The target is the two-component response regulator VirG from Tritonibacter multivorans.

Target sequence: MAHVLVLEDDPGLRLVFAEALRRQGDRVDAVGSCAEAIAYLRCVCPSLVVLDLKIGSELSLSVADYAALRYPQLPVLCVTGCGMFAHGELFALSPNISCVLRKPVSIQDFRSTVQHMCTTLRCAAS

Starting binder: GKKELKKFMKDKKEQFKKFGEKLFKKYPFDDTVRSRFFKLIKRPEKFIDKALEKGVDEDDAIFIWTAMFKDFQNLFEILVEDFKEEKKQ

Co-folded model of the target and the binder:
């Protein structure tokens, strides 16, 4: 069971992502704004952050960078439809971006990627 | 044009360099935070140059640059708030 923070400003997609992960047994906290994500990370270190790069009219880079500075081992999955960055450039945006999925993304690919990222990191602990 | 955009970006980068120098005199952040700050100042310029080489529209380039600097400003305001709260305890 993983503890996942989801940052996605589209409430329908946010619900879809959260429910997809909850159905595989994960605890999910889902937020729609960078401010909410930062407030969460001030108090809680999740197992994984899932973020869309574009949140409303801003970028979520402050969330990724804050996570990297406060929790250096906290991985970030970037799920984005933003076409302004090439795939390799997305990995260069923040040191904790460990995987990138481009929208549209299948729910199966999304779940599998989250499970892989969380399982790989958690296996070392047991 | 493109020359004016690059001058604007250079002036803003220098503005944030001076902000960082004052910030690190006032708040003794560790070397990881300081190193990240100076890497992040360079991030918008790096990505904007690549976007302009690919023919990205000037308005889109301004959006990317502005958004990255706003994110950068927000990040360090947040880190200062965290430092102040920890110091009060």
């Amino acid at each position: 069971m993983a503890h996942v923070l989801v940052l996605e400003d589209d409430p329908g997609l946010r619900l879809v992502f959260a429910e997809a992960l909850r159905r595989q047994g994960d605890r999910v906290d889902a937020v729609g704004s960078c401010a909410e994500a930062i407030a969460y990370l001030r108090c809680v270190c999740p197992s994984l952050v899932v973020l869309d790069l574009k949140i409303g009219s801003e970028l979520s880079l402050s969330v990724a960078d804050y996570a990297a500075l406060r929790y250096p081992q906290l991985p970030v999955l970037c799920v984005t439809g933003c076409g302004m960055f090439a795939h390799g450039e997305l990995f260069a945006l923040s040191p904790n971006i460990s995987c990138v999925l481009r929208k549209p993304v299948s729910i199966q690919d999304f779940r599998s990627t989250v499970q892989h990222m969380c399982t790989t990191l958690r296996c070392a602990a047991s | 044009g493109k020359k004016e955009l690059k001058k604007f970006m250079k002036d803003k980068k220098e503005q944030f360099k001076k902000f960082g120098e004052k910030l690190f005199k006032k708040y003794p952040f560790d070397d990881t935070v300081r190193s990240r700050f100076f890497k992040l100042i360079k991030r918008p310029e790096k990505f904007i140059d690549k976007a302009l080489e690919k023919g990205v529209d000037e308005d889109d380039a301004i959006f990317i640059w502005t958004a990255m600097f706003k994110d950068f400003q927000n990040l360090f305001e947040i880190l200062v708030e965290d430092f102040k709260e920890e110091k009060k305890q």

All structures and binding effects described here are computed, not measured.

## Mutant 1

What does D71S, in the binder's third helix, do to the starting design?

Predicted binding is far weaker. D71 lies against target L59, L61 and S62 and hydrogen-bonds to the L61 backbone. With serine, no reliable bound structure emerges, so there are no new contacts to compare.

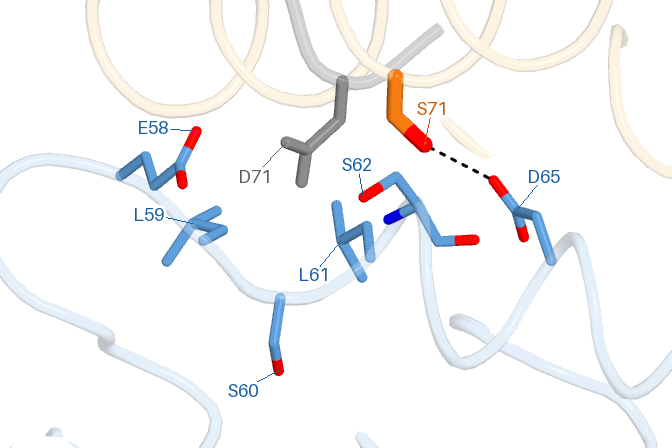
D71S near target residues E58 to S62 and D65, with the old side chain gray, the new one orange and the target blue. Here and below, any dashes link polar atoms that lie close in one sampled model; the description keeps to bonds found in a majority of the models.

## Mutant 2

How does the starting design fare with R36Y/D71E, in its second and third helices?

It comes out ahead in the prediction and becomes the best design so far. Y36 replaces arginine's salt bridge to target D65 with a hydrogen bond and rests against D65 and L69. The longer E71 keeps the bond to the target's L61 backbone and adds bonds to S62, though it approaches the like-charged E58. Either mutation could account for the gain.

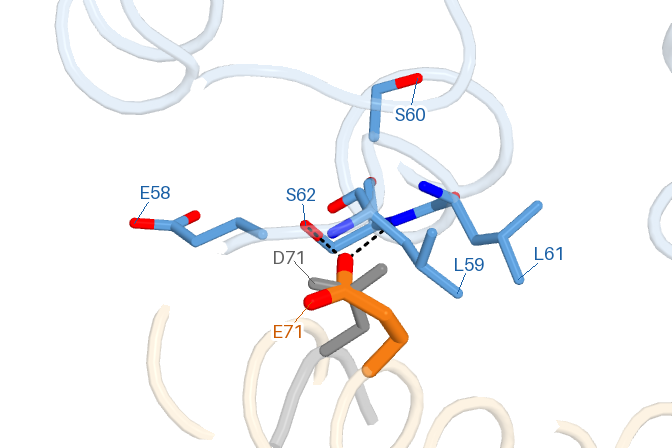
D71E beside target E58, L59, L61 and S62.

## Mutant 3

What happens when A67S is added in the third helix?

The ranking is about level, and the mutation is not kept. Both alanine and serine touch target L59, and the added hydroxyl finds no hydrogen-bond partner on the target.

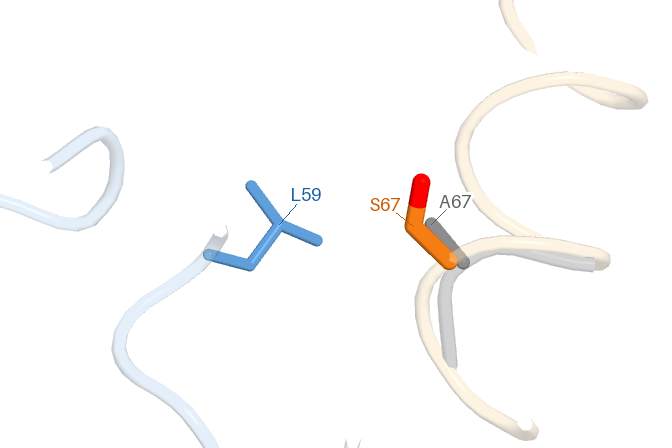
A67S beside target L59.

## Mutant 4

What is the effect of E71S on the R36Y/D71E design?

Computed binding goes up, making R36Y/D71S the best design so far. Serine gives up glutamate's bonds to target L61 and S62 for one to the L59 backbone, and binder M68 gains contact with L61. Removing a negative charge near target E58 may help.

This design differs from mutant 1 only by Y36, so the tyrosine is what lets S71 work here. A substitution's value can depend on the rest of the binder.

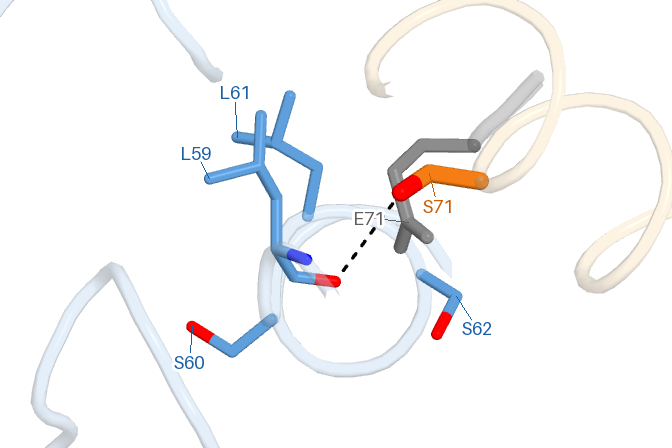
E71S beside target L59, L61 and S62.

## Mutant 5

How does D82W, late in the third helix, compare with the best design so far?

It ranks far lower and is discarded. D82 forms a salt bridge with target R42 and a hydrogen bond with Y66. Tryptophan touches both, along with I38 and A39, but makes neither polar interaction. The wider contact apparently cannot replace a well-matched charge.

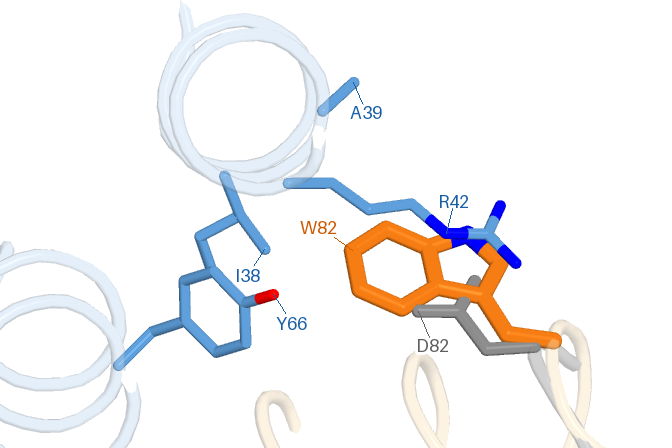
D82W near target I38, A39, R42 and Y66, with the old binder overlaid on the new pose.

## Mutant 6

What follows from L40I/D82M, in the second and third helices?

The pair underperforms in silico by a wide margin and is dropped. Leucine and isoleucine at 40 both only graze target D65. M82 lies against target R42 and Y66 without aspartate's polar bonds, and a new salt bridge from binder E85 to R42 does not rescue the design. Given mutant 5, losing D82 is the likelier cause, though L40I is not tested alone.

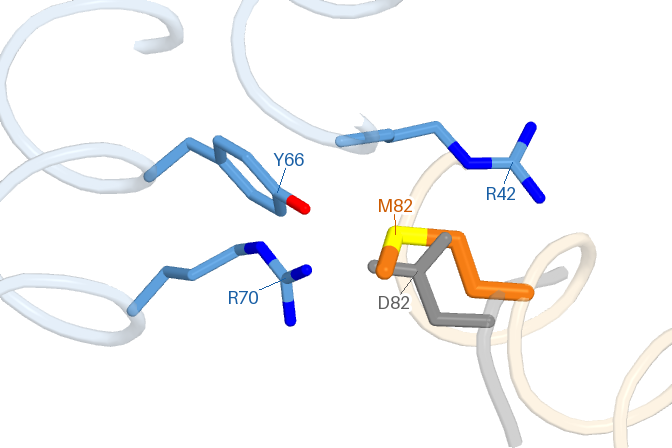
D82M near target R42, Y66 and R70.

## Mutant 7

Where does R43L, in the second helix, leave the design?

It ranks higher, and R36Y/R43L/D71S becomes the best design so far. Arginine forms a salt bridge with target D65 and a hydrogen bond to the L93 backbone. Leucine keeps only the nonpolar contact with L93, while binder V56 picks up target M84. A compact hydrophobic side chain may suit this spot because charged groups pay to shed water, a cost that a salt bridge does not always repay.

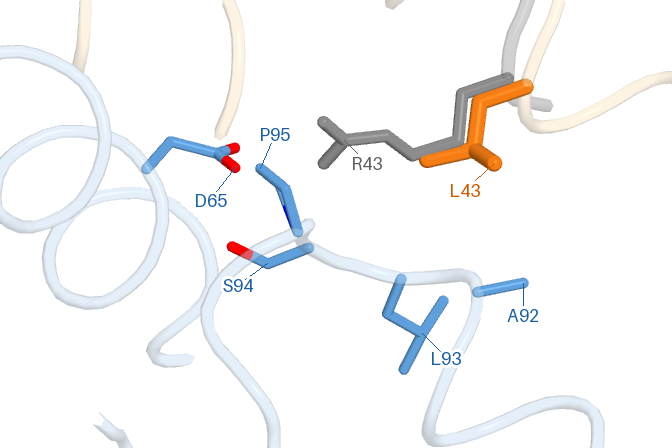
R43L near target D65, A92, L93 and P95.

## Mutant 8

What does Y36K/A67L do to the best design so far?

Computed binding goes down sharply, and neither mutation is kept. K36 forms a salt bridge with target D65 and still touches L69, but loses tyrosine's contacts with A68 and P95. L67 meets target L59 as alanine does, while binder M68 shifts from target L61 to L93. This pair alone cannot show which mutation is responsible.

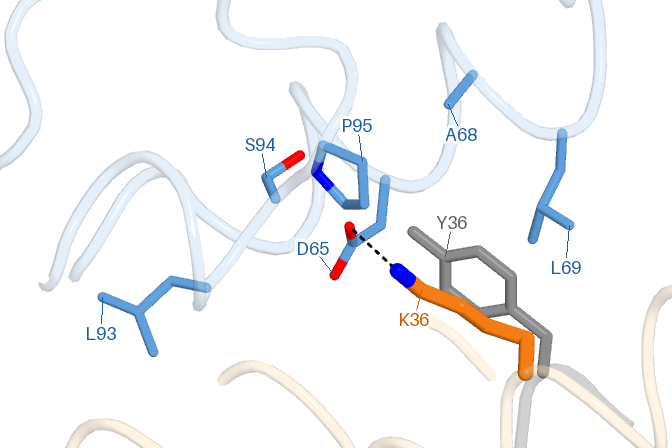
Y36K near target D65, A68, L69 and P95.

## Mutant 9

How does S71N, in the third helix, change the prediction?

The mutant comes out far behind, so serine stays. Asparagine keeps the hydrogen bond to the target's L59 backbone and presses against L59 and S62. However, binder M68 loses target L61, and binder L75 loses S62. The larger side chain may hold its neighbors away from the target.

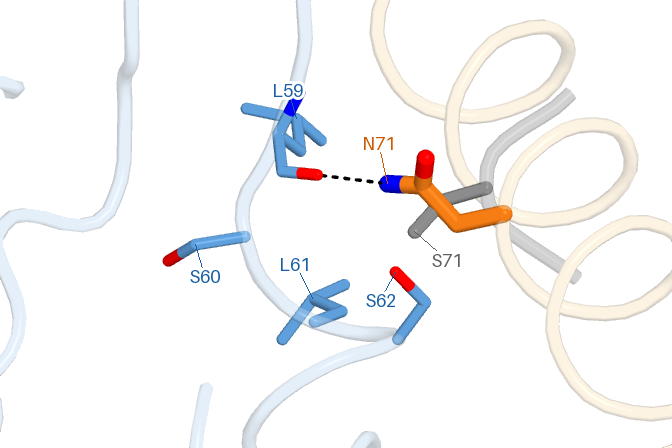
S71N beside target L59, L61 and S62.

## Mutant 10

What does Y36K do on its own?

Predicted binding is much weaker, and tyrosine is retained. Lysine pairs with target D65 and bonds to the L93 backbone, but the ring's packing against D65, A68, L69 and P95 is gone. This patch seems to prefer a broad ring with a hydroxyl to a flexible positive charge. Y36K alone is enough to explain mutant 8.

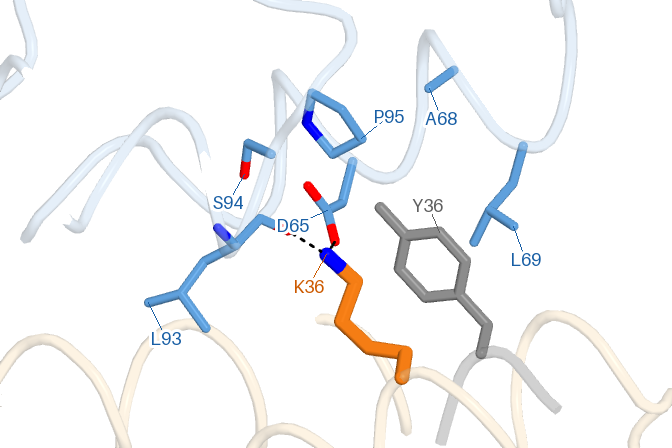
Y36K near target D65, A68, L69, L93 and P95.

## Mutant 11

How does the binder respond to K42N/P44L in its second helix?

It ranks much lower, and the pair is set aside. Neither position holds a steady contact with the target before or after, so direct contacts do not explain the result. Nearby binder F47 does lose target F85 and E89, which suggests a change in the helix's shape or placement.

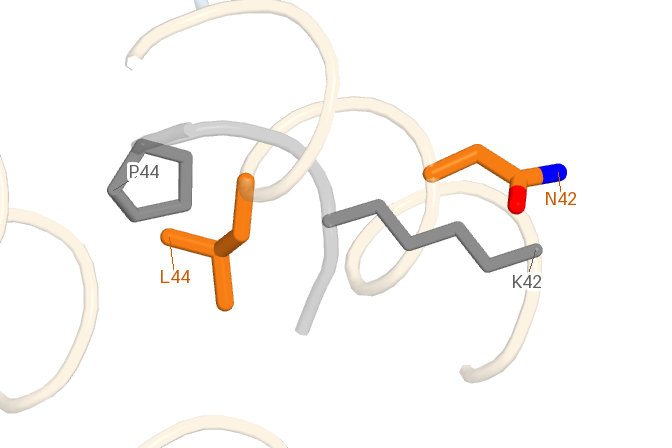
K42N/P44L, with no target residue near enough to be drawn.

## Mutant 12

What comes of V56K/L75D, in a binder loop and the third helix?

The mutant falls far behind in the prediction and is not carried forward. It yields no trustworthy model of the complex. In the best design so far, V56 touches target M84, and L75 sits among S62, D65, Y66 and L69. Both mutations put charge on a hydrophobic contact, and D75 could also repel target D65, but their effects cannot be separated.

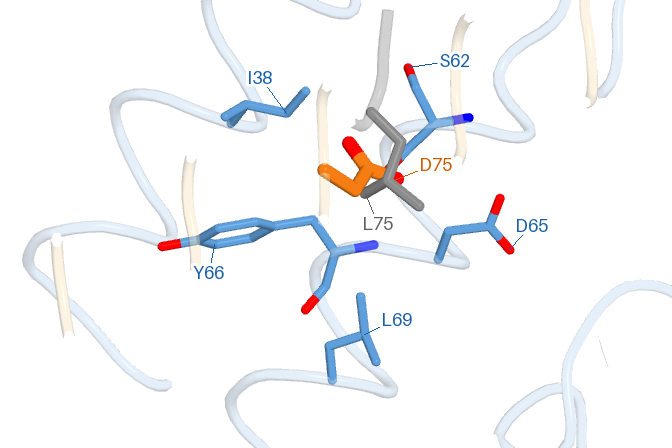
L75D near target I38, S62, D65, Y66 and L69.

## Mutant 13

What is the result of I64T in the third helix?

Computed binding goes down, so isoleucine stays. Threonine still touches target M84 and F85, but it is smaller and more polar, probably a poorer match for these oily side chains. Binder Y36 also loses target A68, and binder F47 loses L93.

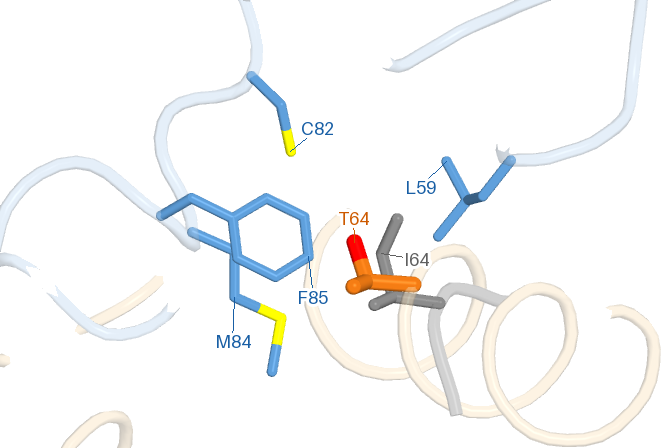
I64T near target L59, C82, M84 and F85.

## Mutant 14

How does L40P, in the second helix, compare?

It underperforms heavily in silico and is discarded. Leucine only brushes target D65, and proline has no lasting contact. Proline lacks the backbone NH that a helix uses, so it may distort this stretch. Consistent with that, binder Y36 loses its hydrogen bond to target D65 and its contact with P95, while binder K39 now pairs with D65.

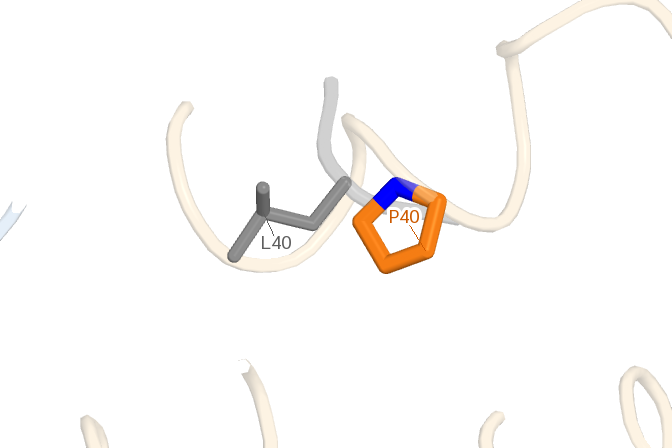
L40P, with the old binder overlaid on the new pose and no target residue near enough to be drawn.

## Mutant 15

What does A67L do on its own?

Predicted binding is essentially unchanged, and alanine is kept. Leucine touches target L59, just as alanine and serine do, so this position seems tolerant. The result further points to Y36K as the cause of the loss in mutant 8.

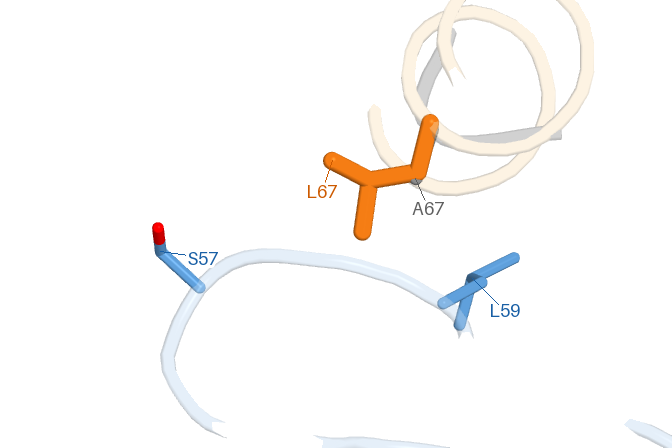
A67L beside target S57 and L59.

## Mutant 16

Where does K13L/L75F, in the first and third helices, rank?

It ranks far lower and is not kept. Position 13 has no steady target contact with either residue. F75 meets the same target residues as leucine, S62, D65, Y66 and L69, but binder F47 loses target F85 and L93, and binder D82 no longer packs against Y66. The bulkier ring may shift the binder, though an effect of K13L on the fold cannot be excluded.

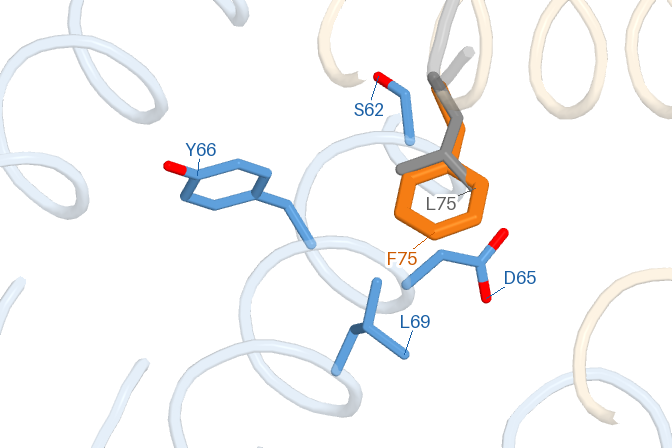
L75F near target S62, D65, Y66 and L69.

## What the predictions favor

The best design overall is mutant 7, R36Y/R43L/D71S. It ranks far higher than the start, and its interface is predicted with confidence.

Final binder: GKKELKKFMKDKKEQFKKFGEKLFKKYPFDDTVRSYFFKLIKLPEKFIDKALEKGVDEDDAIFIWTAMFKSFQNLFEILVEDFKEEKKQ

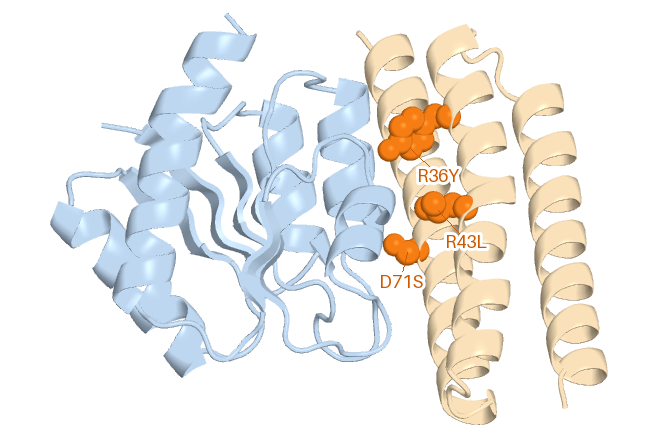
The final complex, with the target pale blue, the binder pale orange and the side chains that differ from the start as orange spheres.

On the binder's second helix, the predictions favor tyrosine at 36, bonding to target D65 and covering A68, L69 and P95. They prefer leucine to arginine at 43, against target L93, with binder F47 nearby on target F85, E89 and L93.

On the third helix, they favor hydrophobic I64 against target M84 and F85, alongside binder V56 and M68. Position 71 does best as a small serine bonding to the target's L59 backbone, provided Y36 is present. Binder L75, I78 and L79 gather around target Y66, and binder E81 and D82 supply negative charge for target R42. Position 67 accepts alanine, serine or leucine.

The predictions argue against lysine at 36, proline at 40, threonine at 64, asparagine at 71 and hydrophobic replacements for D82. Charge or extra bulk at 75 and changes at 42 and 44 also look risky, although that evidence comes only from paired mutations.